# Reading the interface between a minibinder and a YbgC/FadM thioesterase

The target is a YbgC/FadM family acyl-CoA thioesterase from the Terrabacteria group: MYTYTHHRKVAYHETDKMGITHHANYVKFLEEARVGYLESIGLPFQLFESRGVTSPVVGIQIEYHHPSTFGDELLIAVVVTKYTGVRYEVAYEITQASDGAQVAVASSKHCFLAESKVVSLKKACPDLHETFSRRIAEA

The starting design is a 66-residue minibinder: QAQSSSGFSPASFAARRRRRRRIRRQARRRLRKFLRFLRRNAGEISPEEVRAIRRMFARQLRALLQ

Backbone model:
Amino acid sequence: MYTYTHHRKVAYHETDKMGITHHANYVKFLEEARVGYLESIGLPFQLFESRGVTSPVVGIQIEYHHPSTFGDELLIAVVVTKYTGVRYEVAYEITQASDGAQVAVASSKHCFLAESKVVSLKKACPDLHETFSRRIAEA
Amino acid sequence: QAQSSSGFSPASFAARRRRRRRIRRQARRRLRKFLRFLRRNAGEISPEEVRAIRRMFARQLRALLQ
């Protein structure tokens, strides 16, 4: 199975009054990492959009284990754990690059929409479906 | 005993060995917590998914041990 690692540093404006990364910003970090994952398999968001397809988040789960602060480098490991062509699921692990401490673990669930309706990517965009199914399975 | 400028001593060697053991234990705990989280929230995960996650952790571990 294909895995992807996103790198990013915590920005000053992403921290709260105590200097700790605000918990809500981790949701944005997951999106950054998922965008990077899709680009790395040749399926950038712009390609879906050019076909009239969007893929909204339909659910997120996050567990926080350690804080992060301004200037910390975070590694966000990304893997697609499920893909049916109608829906897919993504798993994430966020770690400190410096010492490997586990900052958070997360999962997200997604569907595909065209014209505001849930669609099968296999039926709507067979070539994107083939790329998605093949690339997520690569070692 | 004072550490030498060459960076090698019995104490320095022991300290590096202890650090590597801590990093390995940490990696095992991380993997266990991550898999437990996925089973609770993503339902059943396949043996293939577990193997891929283990390989990802192994790559991260090698980087930390360099």
């Amino acid at each position: 199975m294909y895995t992807y690692t996103h790198h990013r540093k915590v920005a000053y404006h992403e921290t709260d009054k105590m200097g700790i990364t605000h918990h809500a910003n981790y949701v944005k970090f997951l999106e950054e990492a998922r965008v990077g994952y899709l680009e790395s398999i040749g399926l950038p968001f712009q390609l879906f959009e050019s076909r009239g397809v969007t893929s909204p988040v339909v659910g997120i789960q996050i567990e926080y284990h350690h804080p992060s602060t301004f200037g910390d480098e975070l590694l966000i490991a990304v893997v697609v754990t499920k893909y049916t062509g109608v829906r897919y699921e993504v798993a994430y692990e966020i770690t400190q690059a410096s010492d490997g401490a586990q900052v958070a673990v997360a999962s997200s669930k997604h569907c595909f929409l065209a014209e505001s309706k849930v669609v099968s990517l296999k039926k709507a965009c067979p070539d994107l479906h083939e790329t998605f199914s093949r690339r997520i399975a690569e070692a | 005993q004072a550490q030498s400028s060459s960076g090698f001593s019995p104490a320095s060697f022991a300290a590096r060995r202890r650090r590597r053991r801590r990093i390995r234990r940490q990696a095992r705990r991380r993997l266990r917590k991550f898999l437990r989280f996925l089973r609770r929230n993503a339902g059943e995960i396949s043996p293939e998914e577990v193997r891929a996650i283990r390989r990802m952790f192994a790559r991260q571990l090698r980087a930390l041990l360099q």

The site lies mostly on the target's strands, where nonpolar A77, V79, A91 and V105 mingle with polar Q61, E63 and E93. It also takes in the target's N-terminus and its loop from A97 to Q102. The binder faces this surface with helices 2 and 3.

All structures and binding changes here are computational predictions, not experimental observations. Each variant edits the current lead, the best binder design so far.

## 1. R30F

What happens when phenylalanine replaces R30 in helix 2? Predicted binding is greatly reduced, and the starting design stays. R30 forms a salt bridge with target E93 and lies against target Q102, to which its backbone hydrogen-bonds. The variant cannot be placed reliably, so blaming the lost charge pair is an inference.

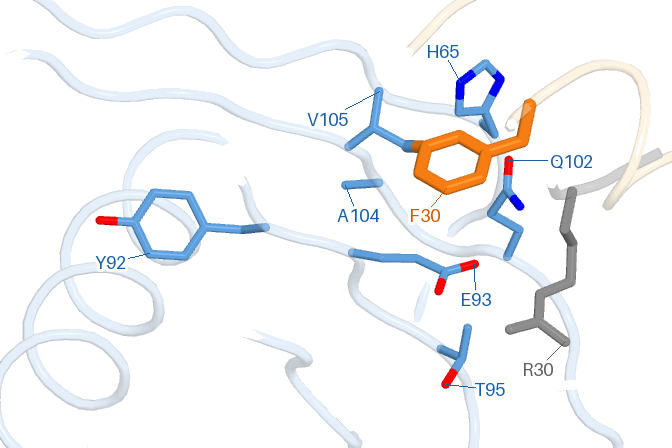
R30F near target E93 and Q102, with the old side chain gray, the new one orange and target residues blue. Dashes in these pictures mark polar contacts in a single prediction; the text goes by what most predictions agree on, which may be fewer bonds.

## 2. K33I

How does K33I, a turn along the helix, fare? It is predicted to strengthen binding and becomes the current lead. Lysine only grazes target Q102, whereas isoleucine rests against target H65 and Q102. A compact, branched side chain seems to fit here better than a flexible, charged one.

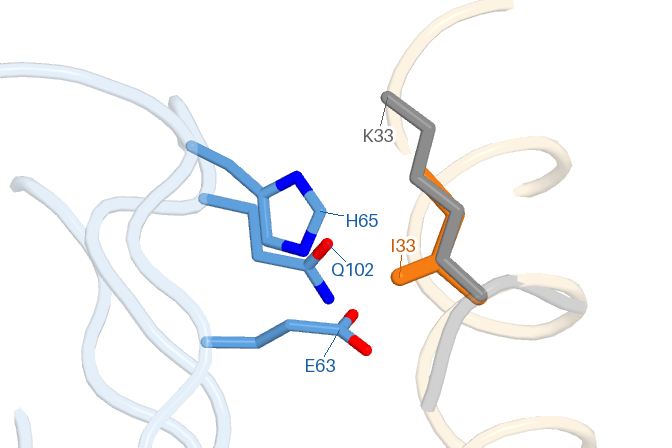
K33I beside target E63, H65 and Q102.

## 3. F34H

Can one ring stand in for another in F34H? The edit is predicted to be strongly deleterious and is dropped. F34, in helix 2, covers target A91, Y92, E93 and V105. No dependable bound structure emerges with histidine, whose smaller, polar ring probably suits this largely nonpolar patch poorly.

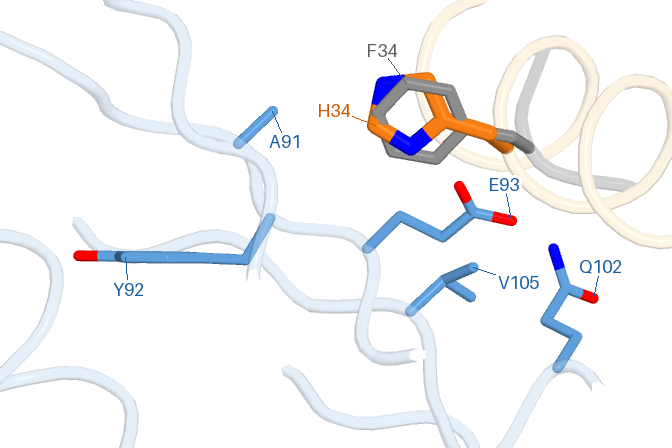
F34H, overlaid on the earlier design's pose, with target A91, Y92, E93 and V105.

## 4. F57A

What does F57A do in helix 3? Predicted binding is essentially unchanged, and the current lead stays. Alanine gives up the ring's contact with target E93, while binder R30 gains a hydrogen bond to the target G100 backbone and binder E49 reaches target T81. Either the ring contributes little or these gains offset its removal.

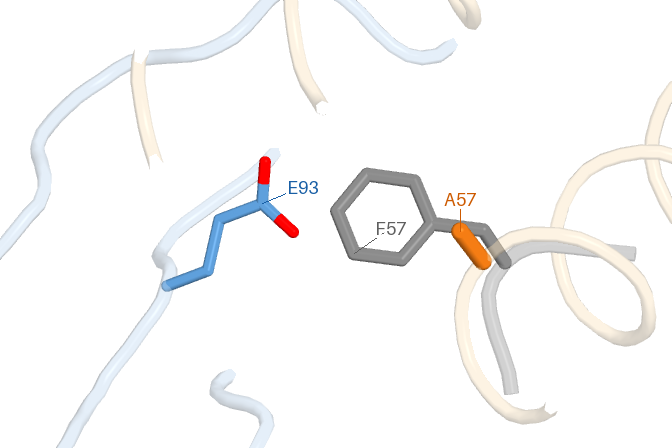
F57A opposite target E93.

## 5. A42P

What follows from A42P in helix 2? It is predicted to weaken binding and is discarded. Alanine skims target T81 and E89; proline presses on target E89 and K109. However, binder Q26 loses its hydrogen bond to the target G100 backbone. Proline's rigid backbone may disturb the helix enough to outweigh the added contact.

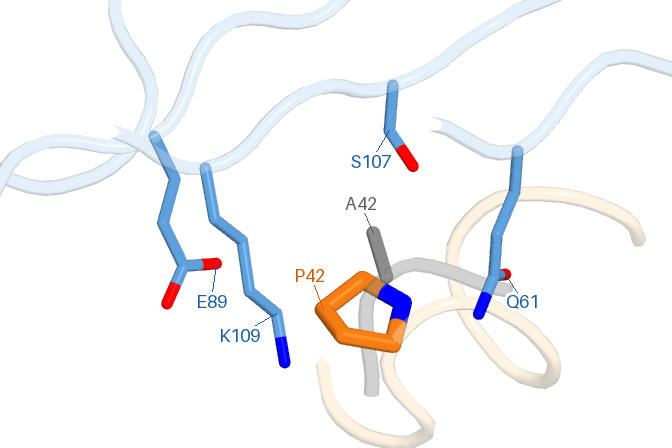
A42P near target E89 and K109, with the old binder overlaid on the new pose.

## 6. F37A

What if F37A removes a ring from helix 2? Predicted binding is sharply reduced, so F37 stays. Phenylalanine spans target Q61, E63, V105, A106 and S107, while alanine scarcely reaches target V105. A new contact between binder L38 and target T81 apparently cannot replace that broad coverage.

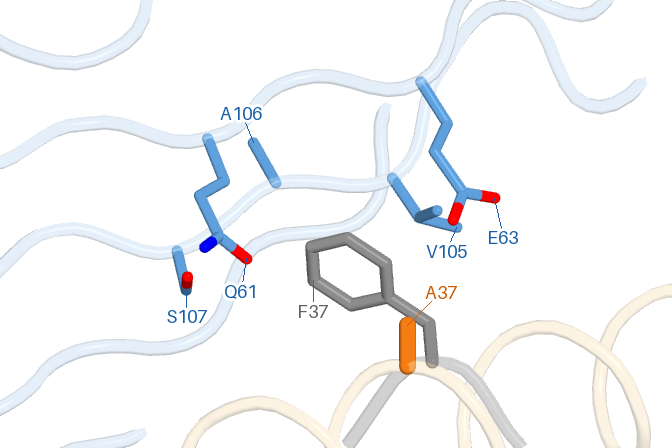
F37A over target Q61, E63, V105, A106 and S107.

## 7. I33L

Does exchanging isomers in I33L matter? The edit is predicted to be deleterious, and isoleucine is retained. Leucine loses target H65 and only brushes target Q102. Since both side chains are similarly hydrophobic, shape is the likely difference: isoleucine branches closer to the backbone.

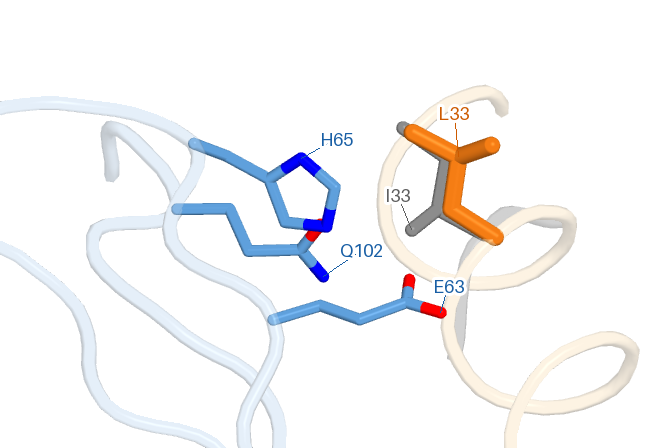
I33L beside target E63, H65 and Q102.

## 8. Q26N, A42F and F57H

How do Q26N, A42F and F57H act together? Predicted binding is improved, and all three enter the current lead. F42 lies across target T81, E89, A91 and S107, a surface alanine hardly reaches. H57 hydrogen-bonds to target E93, where phenylalanine simply rested. N26 keeps the hydrogen bond to the target D99 backbone and trades the one to target G100 for packing against target G100 and A101.

Binder R22 also gains a salt bridge with target D99, though packing on target Q61 is lost. No single edit can take the credit.

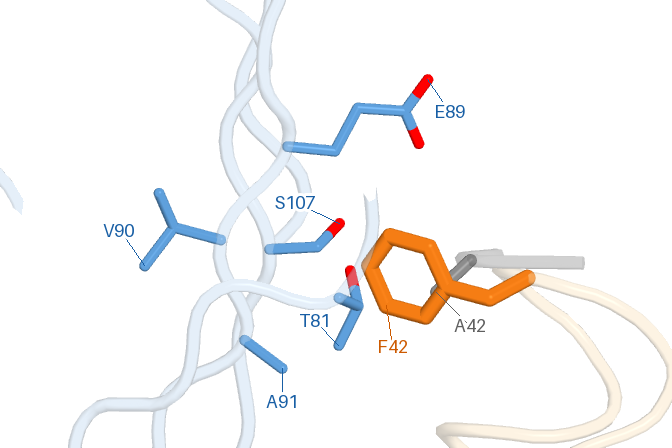
A42F with target T81, E89, A91 and S107.

## 9. I33Q, F34H and F37L

What comes of I33Q, F34H and F37L, all in helix 2? The combination is predicted to weaken binding greatly and is set aside. Q33 loses target Q102, and L37 loses target S107. H34 hydrogen-bonds to the backbone of target Y92 and A106, but the binder shifts, and its R22 and N26 lose their bonds to target D99. The result agrees with F34H alone, although the other edits may share the cost.

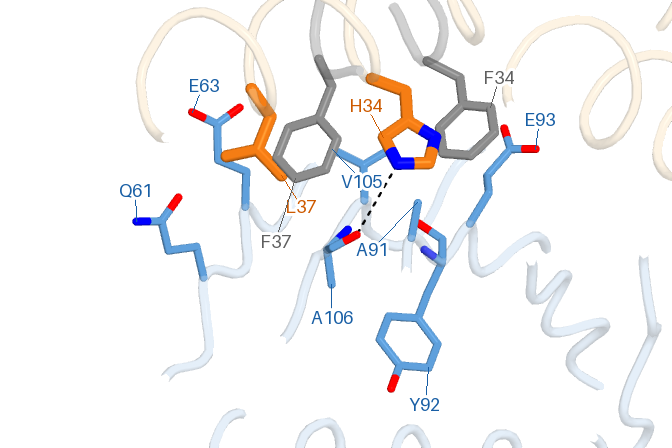
F34H and F37L among target E63, Y92, V105 and A106.

## 10. N26R, N41S and M56F

Where do N26R, N41S and M56F take the design? Predicted binding is reduced, and none is kept. S41 hydrogen-bonds to target Q61 and S107, and F56 meets target T3 and A77 just as methionine does. R26, however, loses asparagine's hold on target D99 through A101, and binder R19, R22 and I23 also lose contacts with that loop. Releasing the loop is a plausible cause.

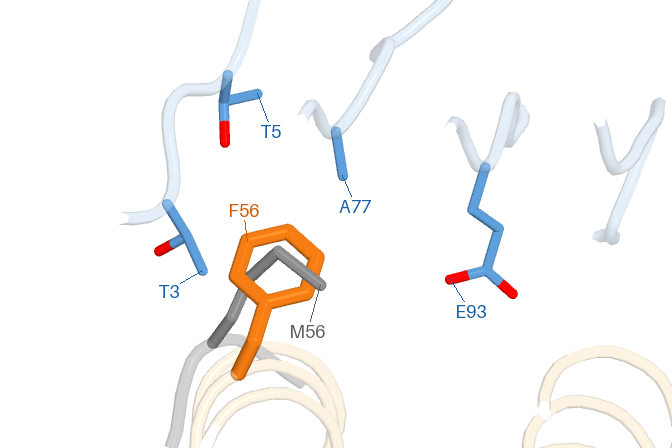
M56F near target T3, T5 and A77.

## 11. F37A

With F42 now present, how does F37A behave? It is again predicted to be strongly deleterious and is rejected. Alanine touches target V105 but gives up target E63, A106 and S107, while binder F42 loses target T81. The ring at 42 appears to be no substitute for the one at 37.

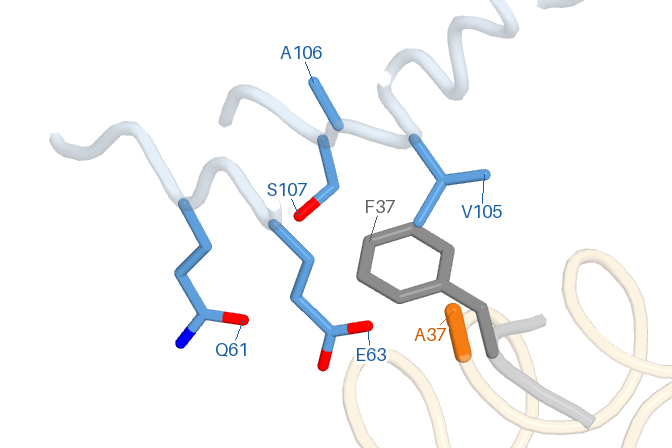
F37A facing target E63, V105, A106 and S107.

## 12. L64F

What does L64F bring to the end of helix 3? It is predicted to be about neutral, so leucine remains. Leucine touches target D99, whereas phenylalanine reaches target L75, T95, A97 and G100; meanwhile binder I53 loses target M1. The contacts do not clearly explain why the wider footprint brings no gain.

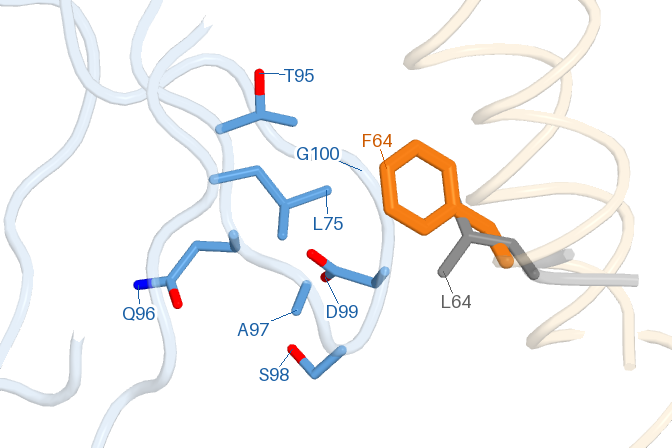
L64F among target L75, T95, A97, D99 and G100.

## 13. E49L

What if E49L removes a charge from helix 3? The edit is predicted to be beneficial and joins the current lead. Glutamate contacts only target M1, while leucine adds target V79 and T81. A hydrocarbon side chain likely suits this mostly nonpolar corner better. Binder F37 also regains target Q61, though binder F42 loses target A91.

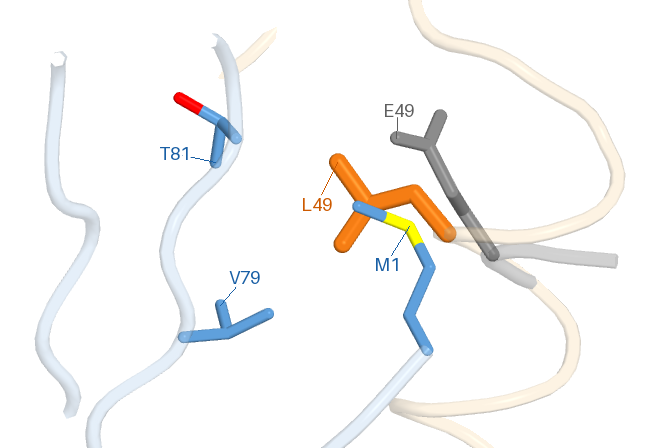
E49L beside target M1, V79 and T81.

## 14. R55M

And if R55M removes another charge from that helix? Predicted binding is about unchanged, and the edit is not adopted. Arginine only grazes target M1 and A139, and methionine makes no lasting contact, suggesting that this position is peripheral.

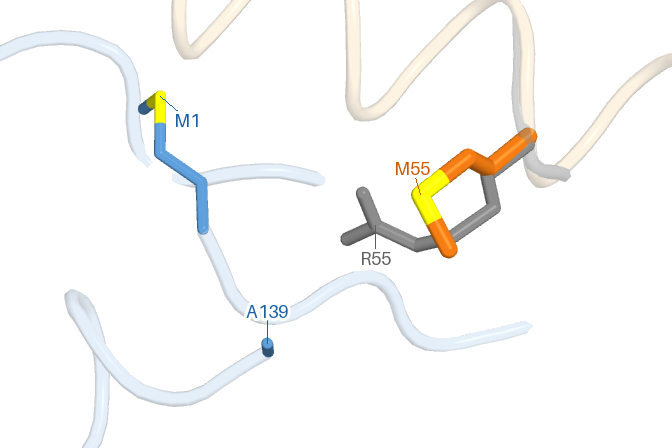
R55M with target M1 and A139.

## 15. L38F, S46A and L49E

What is the effect of L38F, S46A and L49E? Together they are predicted to weaken binding, and the current lead stands. F38 in helix 2 picks up target T81, while A46 in the binder's loop has no stable partner. E49 keeps target M1 but loses target V79 and T81. Since E49L alone was favorable, its reversal probably explains at least part of the decline.

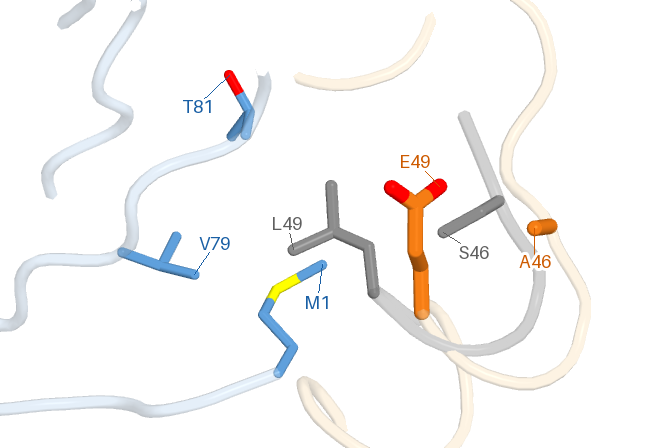
L49E and S46A with target M1, V79 and T81.

## 16. R22V, R30E and E48Y

How does the design respond to R22V, R30E and E48Y? Predicted binding is reduced, so all three are dropped. V22 loses the salt bridge to target D99. E30 still holds target Q102 but cannot pair with target E93, which it may repel. Y48 touches target M1 as glutamate does. The lost charge pairs are the likeliest cause, though their effects are not separated.

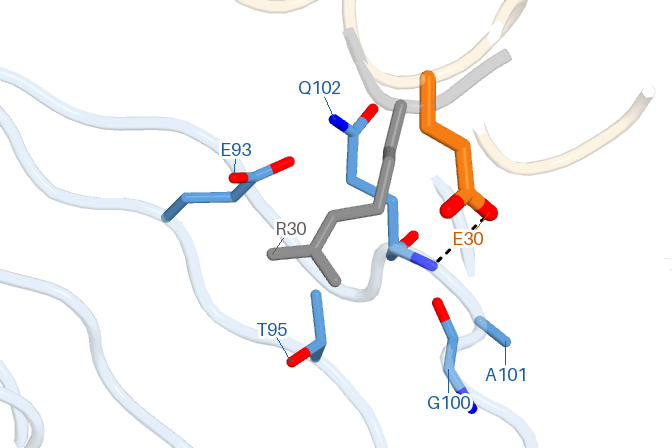
R30E near target E93, A101 and Q102.

## 17. R19I, R30K and N41D

What about R19I, R30K and N41D in helix 2? The set is predicted to be deleterious and is not kept. I19 loses arginine's hydrogen bond to the target S98 backbone. K30, though still positive, bonds to the target G100 backbone instead of pairing with target E93. D41 adds a hydrogen bond to target S107, but binder R22, I23 and N26 lose contacts with target D99. Both the loosened loop and the missing bridge may contribute.

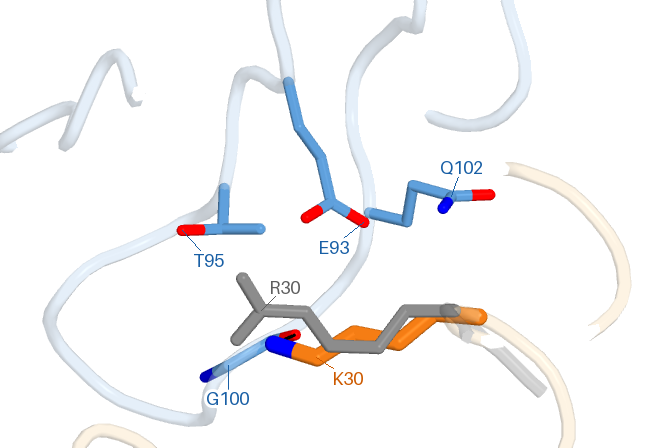
R30K near target E93, G100 and Q102.

## The resulting design

The best design comes from variant 13 and carries Q26N, K33I, A42F, E49L and F57H. Its predicted binding is greatly improved over the start, and its interface is modelled with confidence.

Its sequence is: QAQSSSGFSPASFAARRRRRRRIRRNARRRLRIFLRFLRRNFGEISPELVRAIRRMHARQLRALLQ

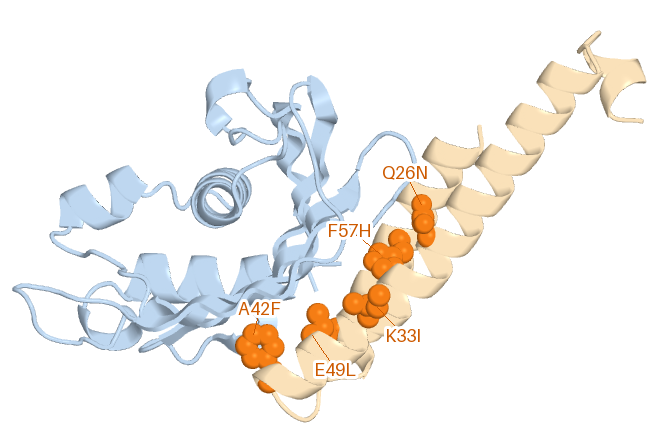
The final complex, with the target pale blue, the binder pale orange and side chains that differ from the start as orange spheres.

## What this target wants from a binder

The predictions favor phenylalanines at binder positions 34 and 37, covering the strands around target V105, and arginine at binder position 30, paired with target E93. Around this core they favor isoleucine at 33 against target H65 and Q102, and leucine at 49 against target M1, V79 and T81, each supported by a single edit.

Binder N26, F42 and H57 are favored as a group. Combined edits also suggest preserving the hold of binder R19, R22, I23 and N26 on the target loop around D99.

The predictions argue against shrinking binder position 37, making 34 polar, replacing R30, or placing leucine at 33, proline at 42 or glutamate at 49. Methionine at 55 and a larger side chain at 64 offer no computed advantage.